Editing a nanobody against a helix-turn-helix protein

The target was a helix-turn-helix protein from Selenomonadales, possibly just one domain of it: MTLEKLRNSKNMSQQKLAKATGLTQGYISELERGAKKNPGQVVIKKLAVALNVSTDMILGLFPDTLPDTKEN

The starting nanobody, numbered sequentially along the chain, was: QVQLQESGGGLVQAGGSLRLSCAASEHLSSSSTMGWFRQAPGKEREFVAAIYLFIDTTYYADSVKGRFTISRDNAKRTQYLQMSSLKPEDTAVYYCAARNSDSLSVRARRFDYWGQGTQVTVSS

Computed backbone of the complex, before any changes:
């Protein structure tokens, strides 16, 4: 599951999600493309509320942000 | 300045359980992260578990998923790491850590406060 697939399943454009979260459309695009890899807890919460899903689900969309098997 | 103190380490047989505690000297911000790291002799410190306080969500290293549970008691400013199904490979010094930012990073360098560590030894 990706943020793009979840957003589309809710019939939301990037622009509509940006409006609902108070984030920019550019930032949402960067999250979806992997150009921004470390959203904070506040962003996670905003996405969860706007998409009406749990914070666990949103956190799980960013597996490369939270690796546990590689050297930090 | 937050000070962290671990307790609950010790010697346990493989398959056993142990609960670690970490007490903080003062409350962390609502956006903070608390976590556990471990370091075996001759190895680098590695991430074990975190709890993100703002979203009330936990995250675990793959090597401990399903066996370890992180939790907290805000009234006591204490977090816990419940370890079950322990293996000799879990032998390490376990460190409590904290960060007063909303970052999701699990990299050790992104944590600002550290305890002194508590030894966990799992015998076969």
């Amino acid at each position: 599951m990706t943020l793009e697939k979840l957003r589309n399943s809710k019939n939301m454009s990037q622009q509509k999600l940006a409006k609902a979260t108070g984030l920019t459309q550019g930032y949402i695009s960067e999250l979806e493309r992997g150009a921004k890899k470390n959203p904070g807890q506040v962003v996670i919460k905003k996405l969860a509320v706007a998409l009406n899903v749990s914070t666990d689900m949103i956190l799980g969309l960013f597996p490369d942000t939270l690796p546990d098997t590689k050297e930090n | 300045q937050v000070q962290l103190q671990e307790s609950g380490g010790g010697l346990v047989q493989a398959g056993g359980s142990l609960r670690l505690s970490c007490a903080a000297s003062e409350h962390l911000s609502s956006s903070s992260t608390m976590g556990w790291f471990r370091q075996a002799p001759g190895k680098e410190r590695e991430f074990v578990a975190a709890i993100y306080l703002f979203i009330d969500t936990t995250y675990y290293a793959d090597s401990v998923k399903g066996r370890f549970t992180i939790s907290r008691d805000n009234a006591k400013r204490t977090q816990y790491l419940q370890m079950s199904s322990l293996k000799p490979e879990d032998t390490a010094v376990y460190y409590c850590a904290a960060r007063n930012s909303d970052s999701l990073s699990v990299r050790a360098r992104r944590f600002d406060y550290w305890g002194q560590g508590t030894q966990v030894t799992v015998s076969s």

All structures and binding effects here were predicted by computation, not measured in a laboratory.

1. The predicted effect of I55D on binding was strongly negative relative to the starting design, the first baseline. The binder's Ile55, in CDR2, had rested against the target's Gln41, Ile44, Lys45 and Thr55, with a backbone hydrogen bond to Gln41. With aspartate, no reliable pose emerged. Burying a charge against this partly nonpolar helical surface was probably too costly, even with a lysine nearby.

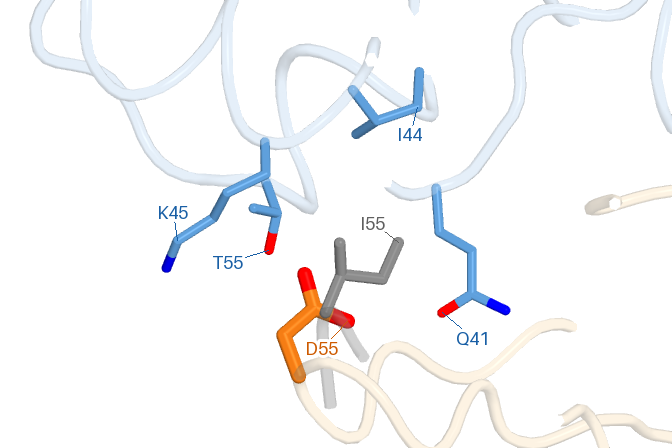
I55D overlaid on the earlier pose near the target's Gln41, Ile44, Lys45 and Thr55, with the old side chain gray, the new one orange and target residues blue. Here and below, any dashes link polar atoms that lie close in one sampled model; a bond that most other predictions lack is treated as absent in the text.

2. L104H, computed against the baseline, came out about flat for binding and was not kept. In CDR3, Leu104 had touched the target's Pro39, Gly40, Gln41, Ile44 and Leu59. In a shifted pose, histidine retained Pro39, Ile44 and Leu59 and hydrogen-bonded to Asn38 and the backbones of Pro39 and Phe62. Neighboring binder residues reached the target's Asp64, while contact with its Leu66 loosened. The gains and losses apparently canceled.

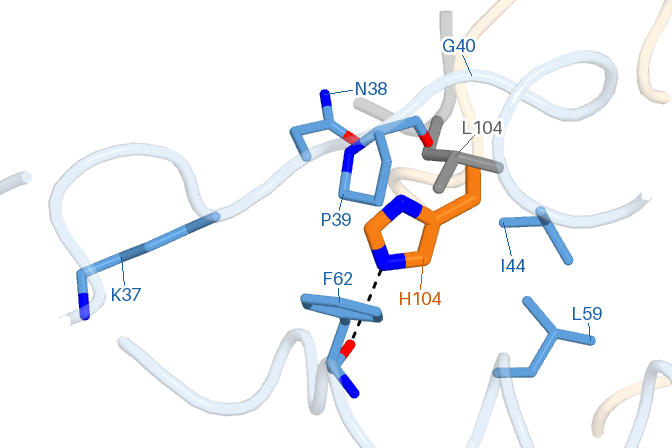
L104H among the target's Asn38, Pro39, Ile44, Leu59 and Phe62.

3. Upon S32E, the complex was predicted to form less readily. The binder's Ser32, in CDR1, had made a backbone hydrogen bond to the target's Gln41, which Glu32 only grazed. A backbone bond still depends on how the loop sits, and the larger side chain may have disturbed that.

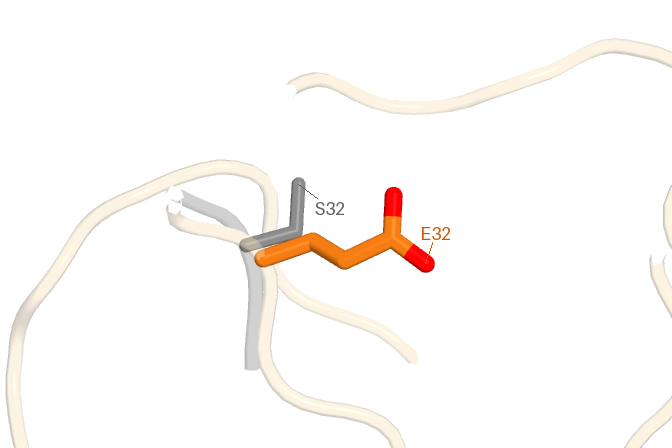
S32E, with no target residue close enough to be drawn.

4. The modelled effect of S31D/A108S on binding was negative. In CDR1, Asp31 kept the serine's backbone bond to the target's Gln41. In CDR3, Ala108 had lacked a steady partner, whereas Ser108 hydrogen-bonded to the target's Glu71, and the binder's Arg107 gained a salt bridge to Asp68. These added contacts did not explain the decline, and neither edit could be blamed alone.

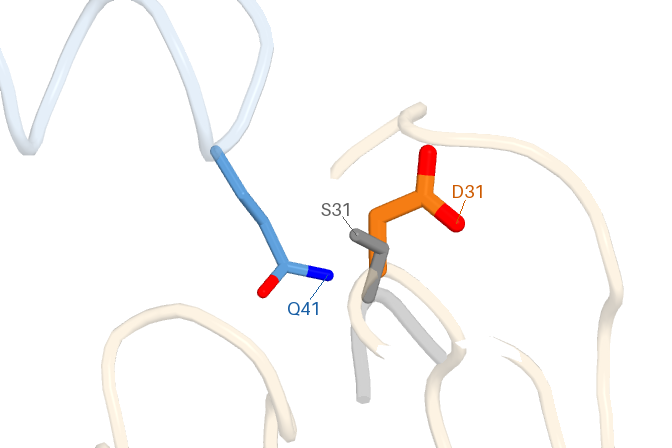
S31D beside the target's Gln41.

5. Computed against the baseline, F54L/L104S was positive for binding and became the new baseline. In CDR2, Leu54 kept the phenylalanine's contacts with the target's Gln41 and Val42 but let go of Lys45. Ser104 traded the leucine's nonpolar packing for contact with the target's Asn38 and hydrogen bonds to the Pro39 backbone. The pose shifted: the binder's Ser105 reached Asn38, Thr33 lost its bond to Gln41, Ile55 left Ile44, and Tyr59 left Leu66. A small polar residue plausibly suited the exposed backbone of this target loop, but the credit belonged to the pair.

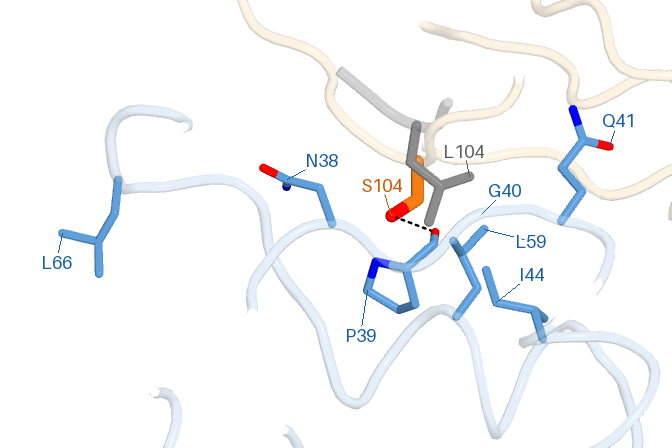
L104S with the target's Asn38, Pro39, Gly40, Gln41, Ile44 and Leu59.

6. With Y52N, the modelled complex formed far less readily. Tyr52 in CDR2 had spanned the target's Gln41 and Leu59, but the shorter asparagine reached only Gln41. The binder moved, and its Thr57 lost hold of the target's Thr55 and Asp56. New contacts with Leu59 and Pro67 did not compensate, suggesting that the aromatic ring had helped seat CDR2.

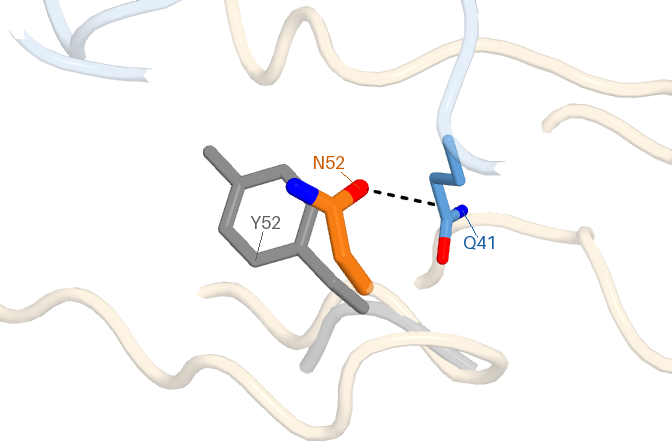
Y52N near the target's Gln41, with the old binder laid onto the new pose.

7. T33G had a large negative effect on predicted binding. The binder's Thr33, in CDR1, only brushed the target's Gln41 in the baseline, yet glycine left no dependable pose. Direct contacts did not account for this. Threonine may have supported the local fold, which a flexible glycine would do poorly.

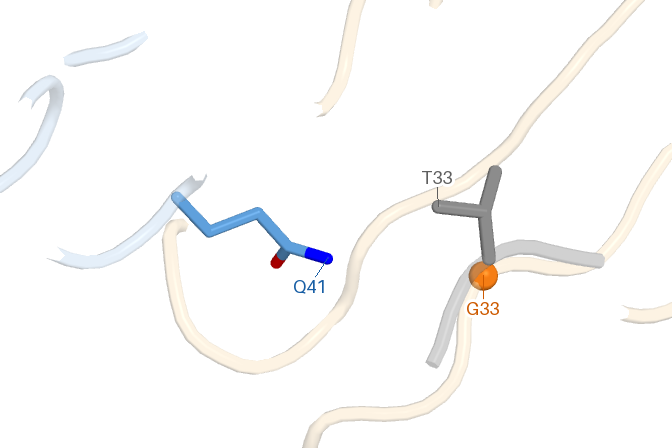
T33G overlaid on the earlier pose beside the target's Gln41.

8. For L53S/D102Q, the computed outcome against the baseline was sharply negative, with no convincing pose. Leu53 in CDR2 had bonded to the target's Gln41 through its backbone. Asp102 in CDR3 had nestled against Gly40 and Gln41 and hydrogen-bonded to the backbones of Gln41 and Val42. Those residues begin a target helix, where exposed amide groups tend to welcome a short, negative side chain. Glutamine may have fitted poorly there, although L53S could also have contributed.

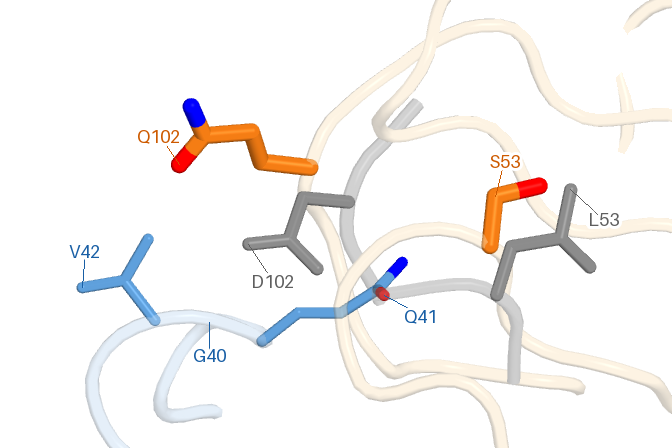
D102Q and L53S with the target's Gly40, Gln41 and Val42.

9. Upon D102G, the complex was expected to form much less readily. Glycine lost the aspartate's bonds to the target's helix and scarcely met Gly40 or Gln41. The binder's Ser104 and Ser105 also lost their packing against Asn38, and new contacts with Gln41, Leu66 and Pro67 did not make up for it. This single edit supported the idea that Asp102 anchored CDR3.

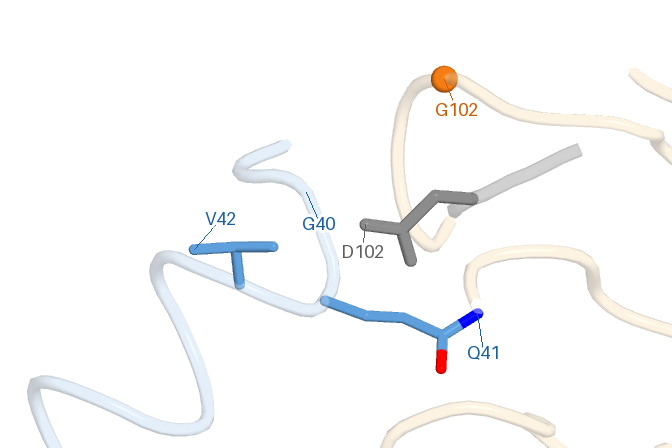
D102G facing the target's Gly40, Gln41 and Val42.

10. The predicted effect of S31T on binding was positive, and it joined F54L/L104S in the baseline. The binder's Thr31 made the same backbone hydrogen bond to the target's Gln41 as serine had, so the contacts offered no explanation. Threonine keeps the hydroxyl and adds a methyl branch, which might have steadied CDR1.

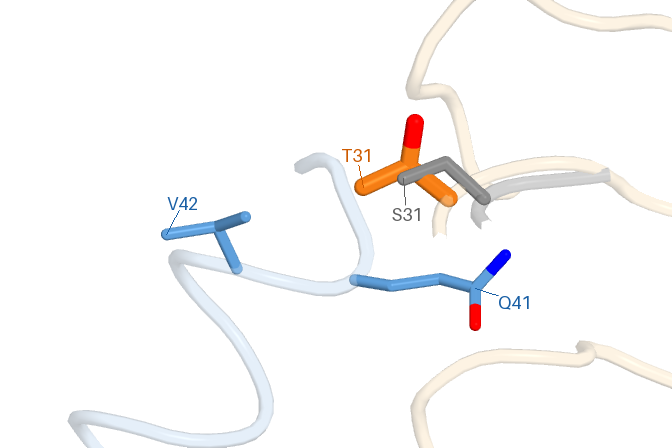
S31T beside the target's Gln41 and Val42.

11. Y52N/S103N, computed against this baseline, was heavily negative for binding, and no pose could be trusted. The binder's Tyr52 had lain against the target's Gln41 and Leu59, while Ser103 in CDR3 had only skimmed Asn38, Pro39 and Gly40. Y52N had already fared badly alone, so losing the ring was the likelier cause, and S103N offered no rescue.

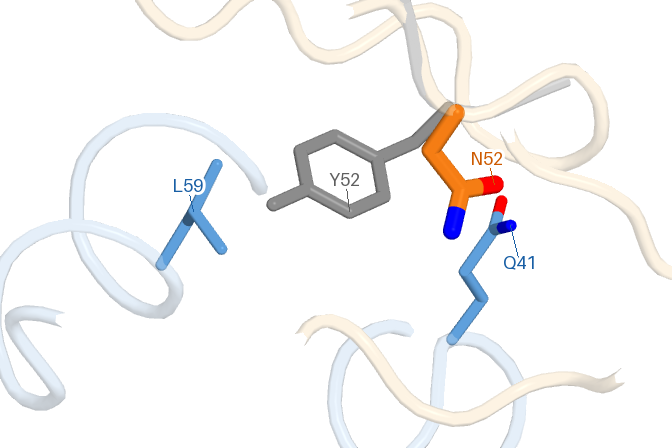
Y52N overlaid on the earlier pose near the target's Gln41 and Leu59.

12. After S105T, the predicted complex formed less readily. In this baseline, Ser105 in CDR3 touched the target's Asn38 and hydrogen-bonded to Asp64. Threonine kept only the Asn38 contact. On either side, the binder's Ser104 lost its packing against Asn38 and Val106 came away from Asp64. The hydroxyl was still there, but the added methyl may have crowded the loop out of position.

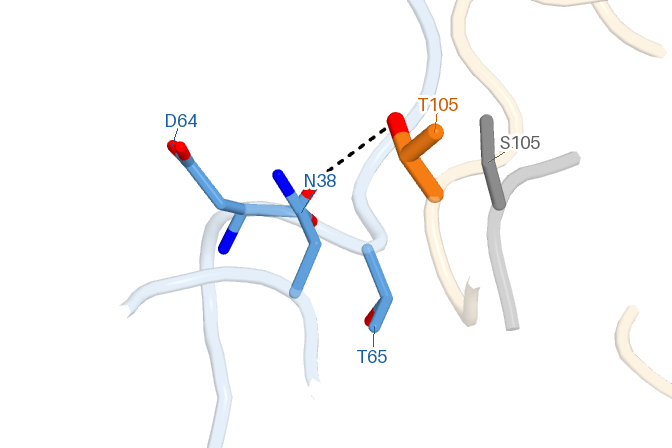
S105T with the target's Asn38, Asp64 and Thr65.

13. The computed effect of D102M/R110Y on binding was severely negative, leaving no credible pose. Methionine could not be expected to replace the bonds from the binder's Asp102 to the backbones of the target's Gln41 and Val42. Arg110 in CDR3 had made only glancing contact with the target's Asp68. Given the result with D102G, the missing aspartate was the stronger suspect, though R110Y was not tested separately.

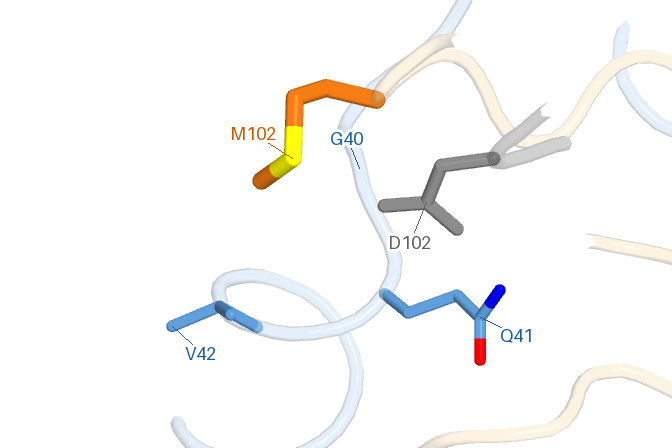
D102M facing the target's Gly40, Gln41 and Val42.

14. Modelled against the baseline, S32T/R110L was negative for binding. The binder's Thr32 preserved the backbone bond to the target's Gln41, while Leu110 lost the arginine's faint contact with Asp68. The binder's Arg107 also lost a bond to the Leu66 backbone, although new bonds formed to Gln41, Asn38 and Asp68. Removing a positive charge near the target's acidic tail may have hurt, but so may enlarging position 32.

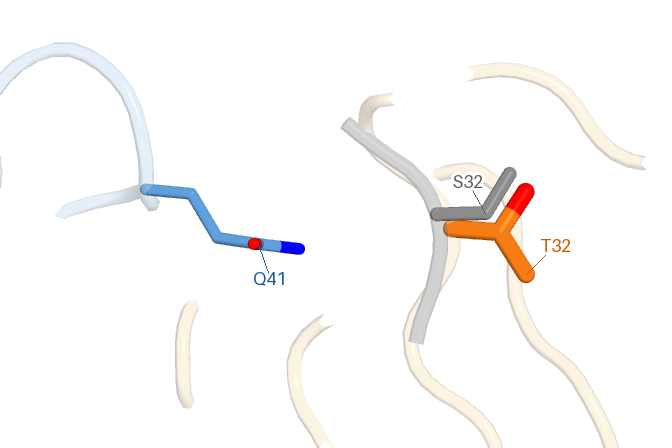
S32T beside the target's Gln41.

15. Upon Y52R/S105T, the complex was predicted to form far less readily, and no pose was reliable. The edits replaced the binder's ring against the target's Gln41 and Leu59 with a flexible, charged chain, and altered the serine that had bonded to Asp64. S105T alone had been less damaging, which suggested that arginine, like asparagine, was a poor stand-in for Tyr52.

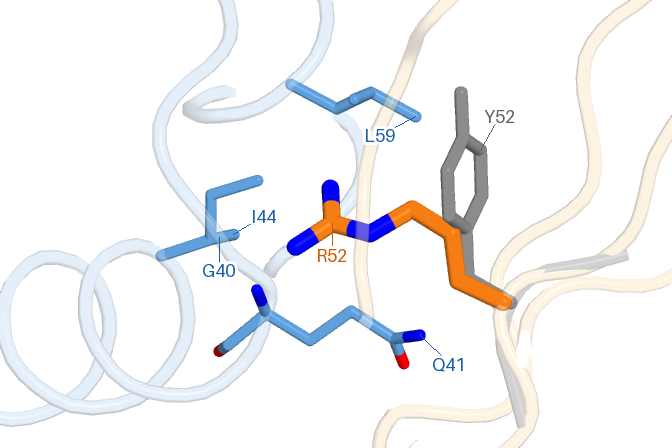
Y52R overlaid on the earlier pose near the target's Gly40, Gln41, Ile44 and Leu59.

16. The effect of S103Y on modelled binding was strongly negative. Where the binder's Ser103 had hardly engaged the target, tyrosine pressed against Asn38 and hydrogen-bonded to it. However, Ser104 and Ser105 lost their packing on Asn38, and Ser104 lost its backbone-to-backbone bond with the target's Pro39. The ring seemed to win its own contact at its neighbors' expense, a loss that gains at Gln41, Leu66 and Pro67 did not offset.

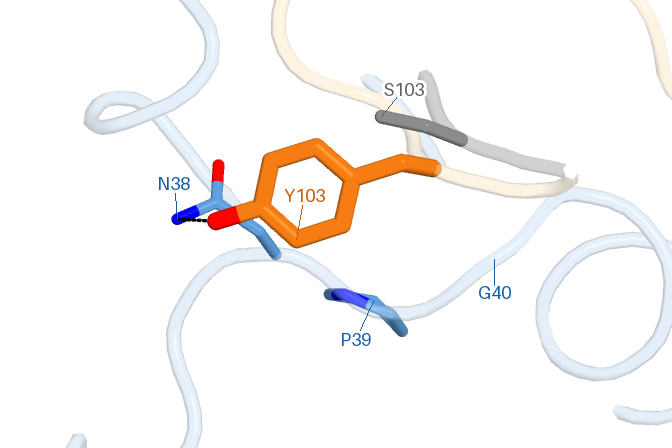
S103Y with the target's Asn38, Pro39 and Gly40.

17. S105R, computed against the baseline, was negative for binding. Arginine might have paired with the target's Asp64, but it found no steady partner and gave up the serine's contacts with Asn38 and Asp64. As the pose shifted, the binder's Ser104 lost its bonds to Pro39 and Val106 its bond to Asp64, while the framework met the target's Glu71. The site apparently needed serine's particular fit more than a complementary charge.

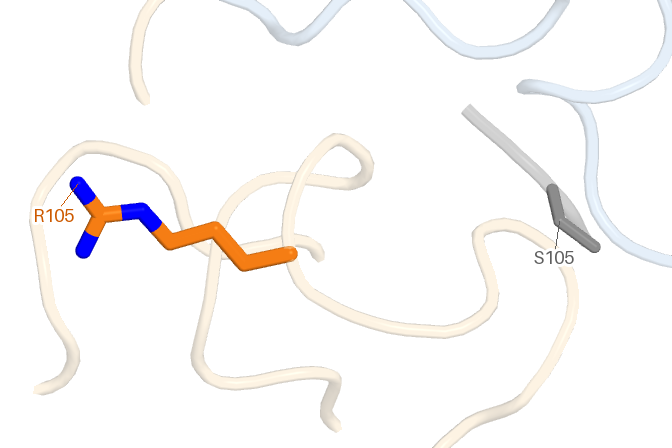
S105R, with the old binder laid onto the new pose and no target residue close enough to be drawn.

18. With T57N/S105A, the complex was expected to form less readily. The binder's Thr57, in CDR2, had hydrogen-bonded to the target's Thr55 and touched Asp56, whereas asparagine bonded to both and reached Leu59. Ala105, lacking a hydroxyl, lost the bond to Asp64 and only brushed Asn38. The binder's Leu53 and Ser104 also lost backbone bonds to Gln41 and Pro39, respectively. The decline matched the other replacements of Ser105, but the two edits could not be separated.

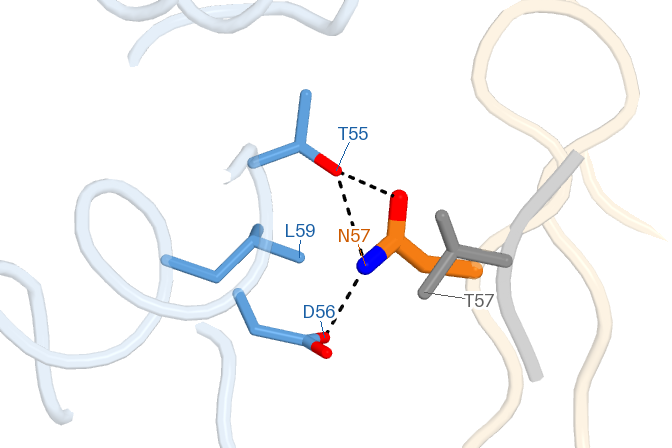
T57N near the target's Thr55, Asp56 and Leu59, with the old binder laid onto the new pose.

The best design overall carried S31T/F54L/L104S. Its predicted binding was far better than the starting design's, and its interface was modelled with moderate confidence.

Its sequence was: QVQLQESGGGLVQAGGSLRLSCAASEHLSSTSTMGWFRQAPGKEREFVAAIYLLIDTTYYADSVKGRFTISRDNAKRTQYLQMSSLKPEDTAVYYCAARNSDSSSVRARRFDYWGQGTQVTVSS

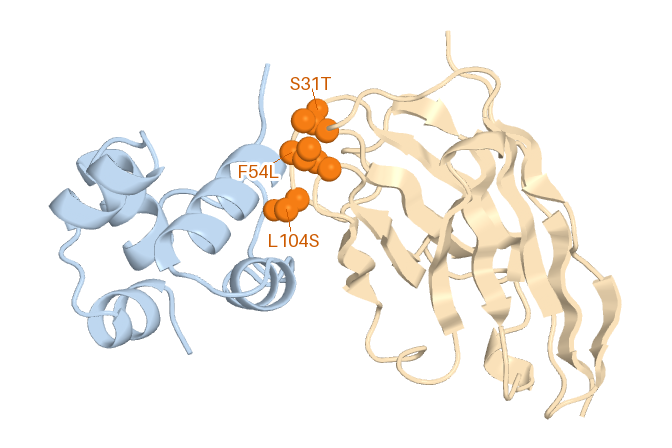
The whole final complex, with the target pale blue, the binder pale orange and the side chains that differ from the start as orange spheres.

The predictions favored a binder built around the target's Gln41, held by backbone bonds from positions 31, 32 and 53 to 55. In CDR1, they preferred threonine at 31 and 33 and serine at 32. In CDR2, they favored an aromatic tyrosine at 52 against the target's Leu59 and a nonpolar isoleucine at 55, with Thr57 bonding to the target's Thr55. Leucine at 54 was favored together with serine at 104.

In CDR3, the models preferred aspartate at 102 to meet the start of the target's helix, followed by small serines at 103 to 105 along its Asn38 and Pro39. The binder's Ser105, Val106 and Arg107 held the target's Asp64, and Arg107 and Arg109 formed salt bridges to Asp68. The predictions argued against a negative charge at 32 or 55, glycine at 33, bulk at 103, and the replacements tried for Tyr52, Asp102 and Ser105. They generally favored preserving the bonds around the target's Pro39, Gln41 and Asp64 over collecting new contacts at the edges.